# Redesigning a helical minibinder for a transposon-transfer assisting protein

A lone tyrosine was the only aromatic residue in the binding site, set among leucines and methionines with mostly acidic groups around the rim. The site belonged to a transposon-transfer assisting family protein from Erysipelotrichaceae. All structures and binding changes described here were predicted by a model, not measured.

Target sequence: MKFTKDEKMLMMLYNQGSRTGLADELSKMQKTLTKEDRDLKKMIDGLVPKLDQISDAEFDQILDTCL

Starting minibinder, 78 residues: SKKIKKKLKAIKRRFRFLIVFLPYLQEMIDEVIKAIESGASRRAIREELKKLERAFDRFMKFAEVVEEDAEELEEELE

The two are predicted to dock like this:
Amino acid sequence: MKFTKDEKMLMMLYNQGSRTGLADELSKMQKTLTKEDRDLKKMIDGLVPKLDQISDAEFDQILDTCL
Amino acid sequence: SKKIKKKLKAIKRRFRFLIVFLPYLQEMIDEVIKAIESGASRRAIREELKKLERAFDRFMKFAEVVEEDAEELEEELE
């Protein structure tokens, strides 16, 4: 599974230490967004399912190499 | 050129990610205040402050990455 630089940066910013914790935080943040941030909303719509498709080990590996 | 403009738009988009993150930090501060007002233990308050401190660290690291992107763009103009 390939993640964009924007996606990796969002993952780092909202990281909670676990894949499911991150997905939950991104979903919570998405609900607070207004029309000004529809691009970010769409990015989260794509990112959360991608997090669901990887293992916890793959998640840890991605964040260890992020930044 | 088109390549430089595309990179600038990406940098601008990443600044927007930071702007959206600021209310998230404010909510974390509100949670610490709520813990104090509810009479939480000193240990519980300290743990909430640690979460806030780590969120600040992530914010700062994100900003460093954006700064590096801008420096790379300047090098491309030379």
């Amino acid at each position: 599974m390939k993640f964009t630089k924007d996606e990796k940066m969002l993952m780092m910013l909202y990281n909670q230490g676990s894949r499911t914790g991150l997905a939950d935080e991104l979903s919570k943040m998405q609900k607070t967004l207004t029309k000004e941030d529809r691009d970010l909303k769409k990015m989260i719509d794509g990112l959360v399912p991608k997090l669901d498709q990887i293992s916890d080990a793959e998640f840890d590996q991605i964040l260890d190499t992020c930044l | 050129s088109k390549k430089i403009k595309k990179k600038l738009k990406a940098i601008k988009r990443r600044f927007r990610f930071l702007i959206v993150f600021l209310p998230y930090l404010q909510e974390m501060i509100d949670e610490v205040i709520k813990a104090i007002e509810s009479g939480a233990s000193r240990r519980a308050i300290r743990e909430e402050l640690k979460k806030l401190e780590r969120a600040f660290d992530r914010f700062m690291k994100f900003a460093e990455v954006v700064e590096e992107d801008a420096e790379e763009l300047e090098e491309e103009l030379e």

The binder's first helix laid Phe17, Leu18, Val20, Phe21 and Tyr24 across the hydrophobic patch, the last two meeting that tyrosine, target Tyr14. On the same helix, Arg13 and Arg14 paired with target Asp6, and Arg16 with target Glu36 and Asp37. The second helix contributed Arg58, Phe62, Val65 and Asp69.

## Round 1: L18E/Y24D

With L18E/Y24D in the first helix, predicted affinity fell below that of the starting design. Leu18 had rested against target Leu13, whereas glutamate found no steady partner. Asp24 gave up the ring contact with target Tyr14 and brought a negative charge near target Glu25. Lost hydrophobic contact and charge repulsion were both plausible costs, and the starting design remained the parent.

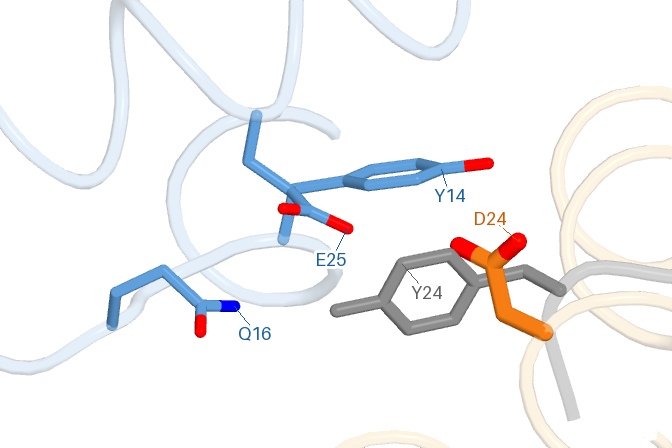
Y24D beside target Tyr14, Gln16 and Glu25, with the old side chain in gray, the new one in orange and target residues in blue. Only one of the repeated predictions is pictured each time, with dashes for its possible hydrogen bonds; the text goes by what most predictions agree on, which may be fewer bonds.

## Round 2: E53L/R58N

The second-helix pair E53L/R58N outperformed the parent in silico. Arg58 had lain against target Leu13 and hydrogen-bonded to its backbone. Asparagine did the same and also bonded to the backbone of target Asn15, suggesting that a compact amide suited this helix end. Position 53 had no steady target contact either way, although an indirect contribution could not be excluded. Both substitutions were carried forward.

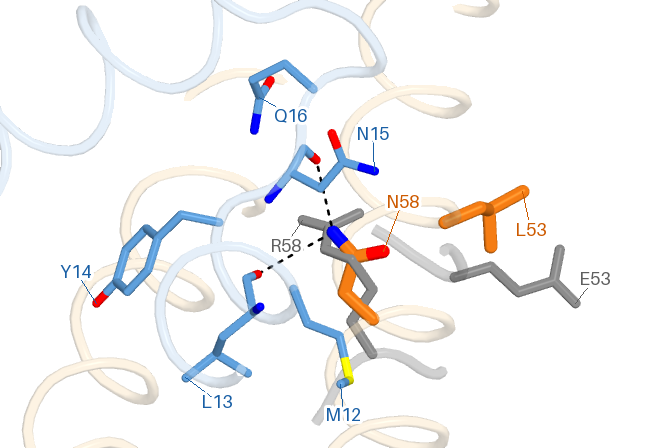
R58N and E53L, shown with target Met12 through Gln16.

## Round 3: F21H/L53A

F21H/L53A was less likely to bind, by the model, and was dropped. Like phenylalanine, His21 met target Leu13 and Tyr14, and it added a hydrogen bond to the tyrosine. That bond may not have repaid the cost of burying a more polar ring. Ala53 stayed clear of the target, while binder Asn58 lost its bond to the target Leu13 backbone.

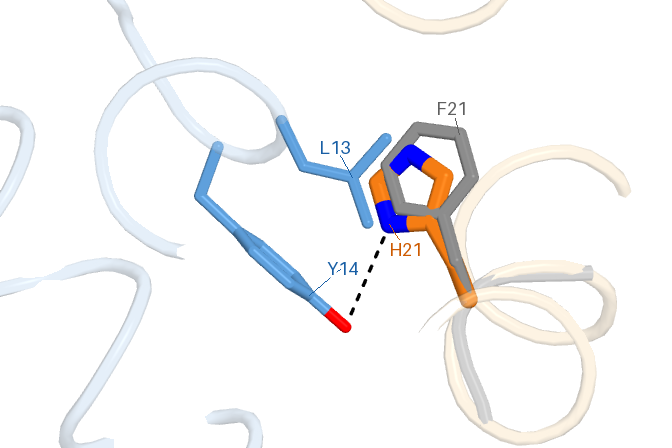
F21H with target Leu13 and Tyr14.

## Round 4: F17I/D69E

Predicted affinity fell sharply with F17I/D69E. Phe17 had nestled among target Asp6, Leu10, Leu40 and Met43, but the shorter, branched isoleucine only grazed Leu10, Leu13 and Leu40. On the second helix, Glu69 preserved the salt bridge to target Lys5. A poorly filled pocket at position 17 therefore seemed the likelier cause, and the parent was kept.

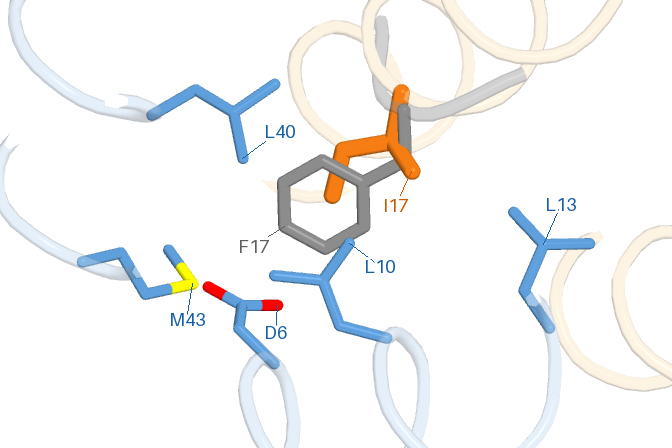
F17I among target Asp6, Leu10, Leu13, Leu40 and Met43.

## Round 5: V20S/F21L

V20S/F21L was predicted to be severely damaging and was discarded. In the parent, Val20 had touched target Met29, Leu33 and Leu40, and Phe21 had covered target Leu13 and Tyr14. The model could not place this variant reliably, so no new contacts could be read. Shrinking neighbouring hydrophobic side chains, and making one polar, may have removed too much of the binding face.

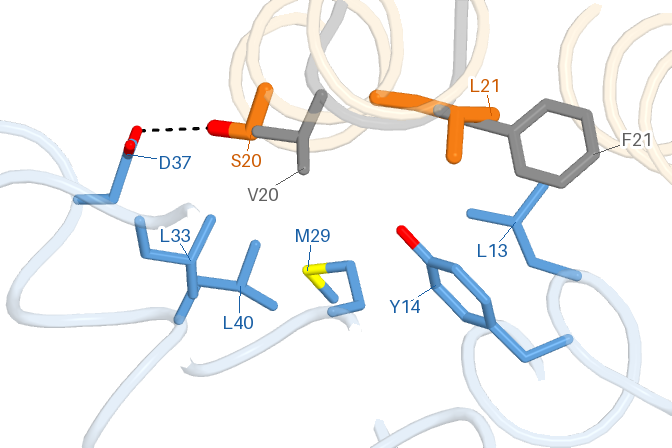
V20S and F21L with target Leu13, Tyr14, Met29, Leu33 and Leu40.

## Round 6: R16Y/R54V

R16Y/R54V left predicted affinity about level, so the parent stayed. Tyr16 exchanged the salt bridges with target Glu36 and Asp37 for a hydrogen bond to Asp37 and contact with Leu40, perhaps an even trade. On the second helix, Val54 lost arginine's hydrogen bond to target Gln16 and merely brushed that loop, which suggested that the bond was dispensable.

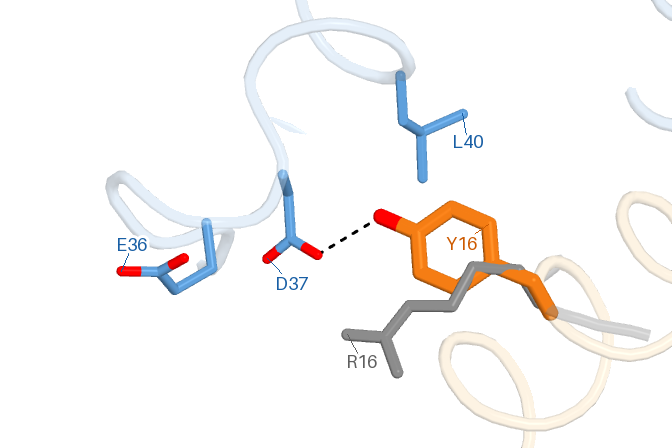
R16Y near target Glu36, Asp37 and Leu40.

## Round 7: R16K/F21L

The R16K/F21L variant underperformed badly in silico and was set aside. Lys16 still paired with target Asp37 but no longer with Glu36. Leu21 retained contact with target Leu13 and Tyr14, so the contacts alone hardly explained so large a loss. F21L had also featured in round 5, which hinted that this surface needed a broad, flat ring, though neither round isolated that substitution.

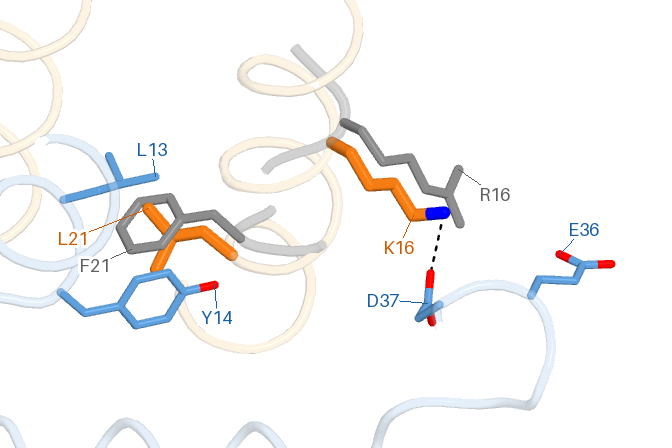
F21L and R16K with target Leu13, Tyr14, Glu36 and Asp37.

## Round 8: R54K/K61D

R54K/K61D was predicted to be tolerated, with no clear gain, and was not adopted. Lys54 stayed against target Gln16 without arginine's hydrogen bond. Lys61 had leaned on target Met12, which the shorter aspartate scarcely reached. Both second-helix positions appeared peripheral, since even a pair that included a charge reversal made little difference.

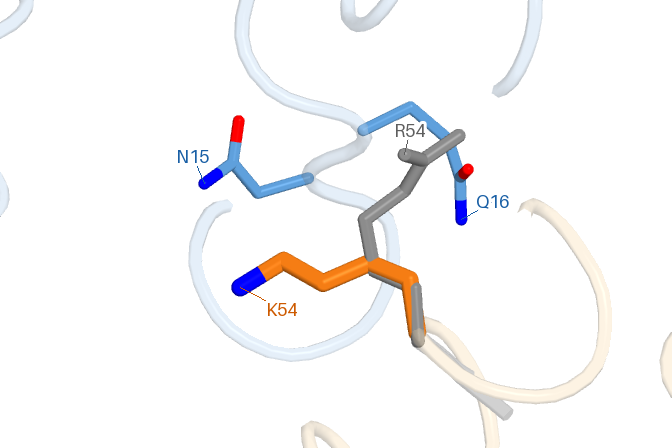
R54K beside target Asn15 and Gln16.

## Round 9: Y24E/F62M

Predicted affinity was essentially unchanged by Y24E/F62M, and the parent was retained. Glu24 lost tyrosine's contact with target Tyr14 and its hydrogen bonds to Gln16 and Glu25, and sat near the like charge of Glu25. Met62 kept phenylalanine's contacts with target Met9 and Leu13 and added Met12. Elsewhere, binder Glu27 gained a salt bridge to target Lys28. Gains and losses may have cancelled.

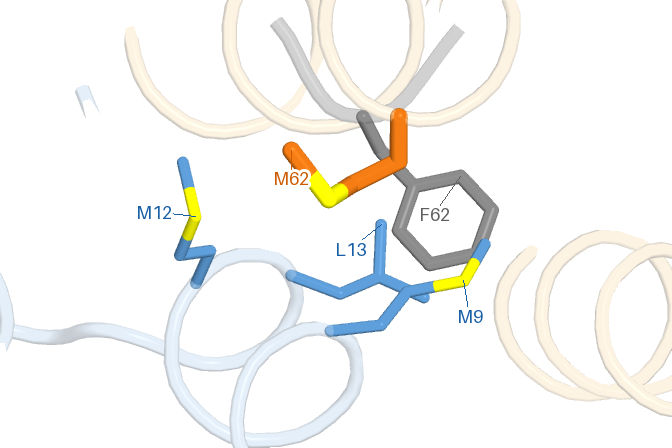
F62M with target Met9, Met12 and Leu13.

## Round 10: P23R/F62M

With P23R/F62M, predicted affinity rose. Where Phe62 had met target Met9 and Leu13, the flexible methionine also reached Met12 and Leu67. Pro23 had made no steady target contact and Arg23 only skimmed target Thr32 and Leu33, but removing a proline may have steadied the first helix. Phe17 and Leu18 on that helix both gained contact with target Met9. Either substitution could have helped, and both entered the new parent alongside E53L/R58N.

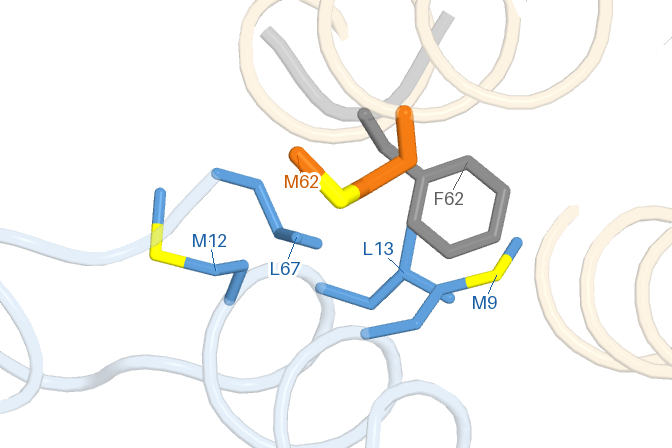
F62M with target Met9, Met12, Leu13 and Leu67.

## Round 11: F17M/F21R

F17M/F21R was far less likely to bind, by the model, than the new parent. Met17 held on to target Asp6, Met9 and Leu10 but lost Leu40 and Met43 across the pocket. Arg21 remained against target Leu13 and Tyr14 and bonded to the Leu13 backbone, probably at the price of partly burying a charge. Neither substitution was kept.

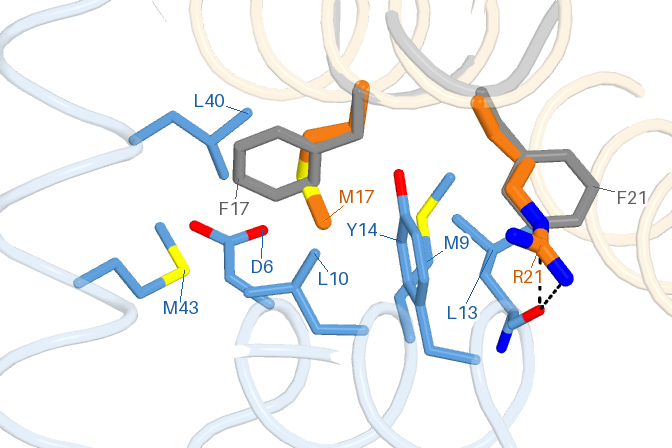
F17M and F21R with target Met9, Leu10, Leu13, Tyr14, Leu40 and Met43.

## Round 12: R14I/F17R

Predicted affinity was much lower for R14I/F17R, leaving the parent in place. Ile14 kept contact with target Met9 but lost the salt bridge to Asp6. Arg17 picked up a bridge to that aspartate while abandoning target Leu10, Leu40 and Met43. Binder Arg16 also lost its acidic partners. The new ion pair apparently could not replace a filled pocket and the original charge network.

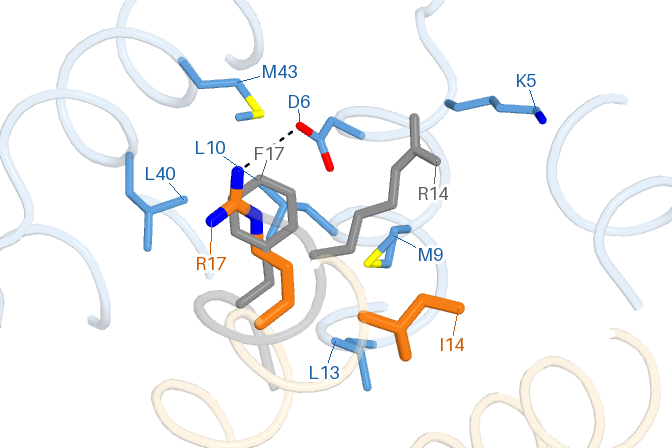
F17R and R14I with target Lys5, Asp6, Met9, Leu10, Leu40 and Met43.

## Round 13: V20W/N58E

V20W/N58E underperformed the parent by a wide margin in silico and was rejected. Val20 had touched only target Leu40 in this parent, while tryptophan added Met29, Leu33 and a hydrogen bond to Asp37. However, binder Arg16 lost its bridges to target Glu36 and Asp37, possibly displaced by the bulky ring. Glu58 lost asparagine's bonds to the backbone of target Met12 and Leu13, consistent with a carboxylate having no hydrogen to donate.

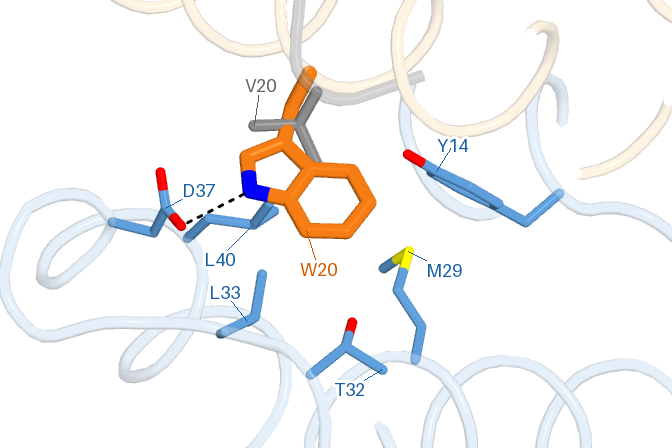
V20W among target Tyr14, Met29, Thr32, Leu33, Asp37 and Leu40.

## Round 14: R13D/F17H

The model predicted R13D/F17H to be strongly damaging, and the parent stood. Arg13 had formed a salt bridge with target Asp6, whereas Asp13 offered a like charge and hardly any contact. His17 hydrogen-bonded to Asp6 and kept most of phenylalanine's neighbours, but lost target Leu40. The broken ion pair and the more polar ring could each have contributed.

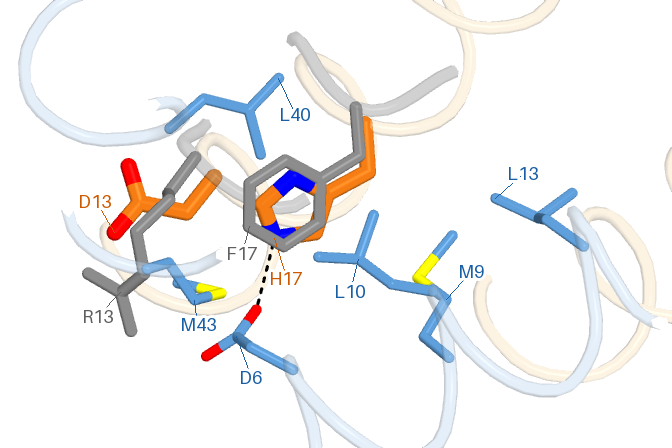
F17H and R13D with target Asp6, Met9, Leu10, Leu40 and Met43.

## Round 15: L18A/Y24K

L18A/Y24K brought a steep fall in predicted affinity and was not retained. Alanine lost leucine's hold on target Met9 and Leu13. Lys24 stayed against target Tyr14 and replaced the hydrogen bond to Glu25 with a salt bridge. Because Tyr24 had been replaced without net loss in round 9, albeit alongside F62M, suspicion fell mainly on position 18.

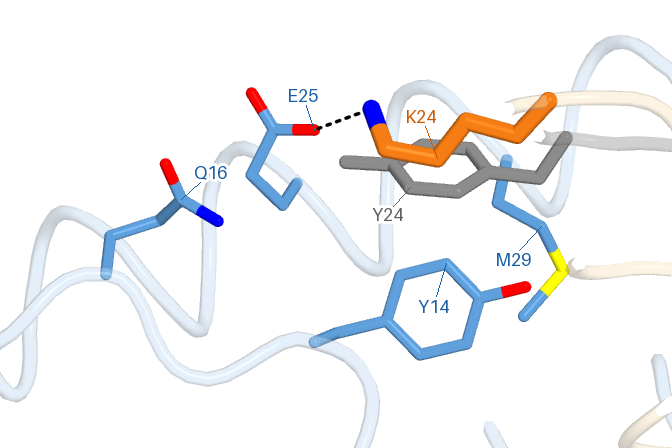
Y24K near target Tyr14, Gln16, Glu25 and Met29.

## Round 16: R16P/L18I

R16P/L18I made binding much less likely, by the model, so the parent was kept. Pro16 lost the salt bridges to target Glu36 and Asp37 and, lacking a backbone amide hydrogen, may have distorted the helix. Ile18 was as hydrophobic as leucine yet no longer held target Met9 or Leu13. Either its different branching or a shifted helix could have explained that.

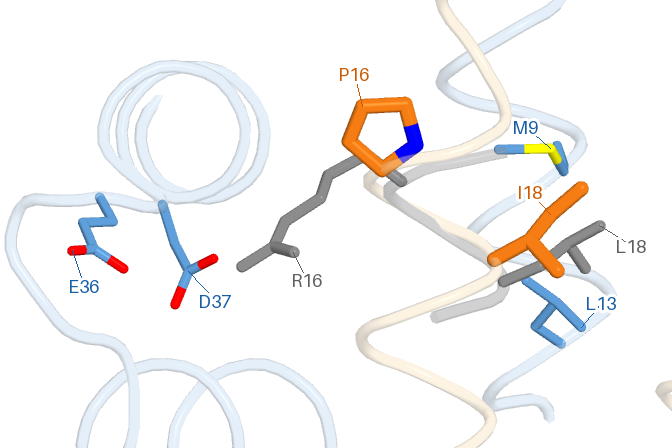
R16P and L18I with target Met9, Leu13, Glu36 and Asp37.

## The final design

The best design came from round 10 and carried P23R/E53L/R58N/F62M. Its predicted affinity was far higher than that of the starting design, and its interface was modelled with confidence.

Final sequence: SKKIKKKLKAIKRRFRFLIVFLRYLQEMIDEVIKAIESGASRRAIREELKKLLRAFDNFMKMAEVVEEDAEELEEELE

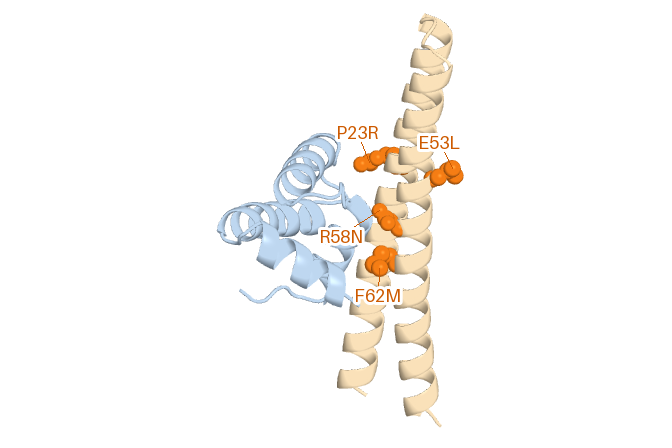
The final complex, with the target in pale blue, the binder in pale orange and side chains that differ from the start as orange spheres.

## What the predictions favored

The predictions favored a hydrophobic core on the binder's first helix. Phe17 spanned the target pocket from Leu10 to Leu40 and Met43, Leu18 covered target Met9 and Leu13, and Phe21 lay against target Leu13 and Tyr14. Every variant that altered one of these lost predicted affinity, although each carried a second substitution, so their individual importance remained an inference.

Around that core, the preferred design kept a small hydrophobic residue at position 20, arginines at 13, 14 and 16 facing target Asp6, Glu36 and Asp37, and an acid at 69 facing target Lys5. The predicted gains came with a short hydrogen-bond donor at 58, paired with Leu53, and a flexible methionine at 62, paired with removal of Pro23. Binder positions 54 and 61 appeared permissive, and Tyr16 and Glu24 were each tolerated in one pairing.

The model disfavored variants with smaller, branched, polar or charged replacements in the core, serine or tryptophan at 20, an acid at 13 or 58, or proline at 16. New hydrogen bonds and salt bridges did not rescue predicted binding in any variant that had given up a core side chain.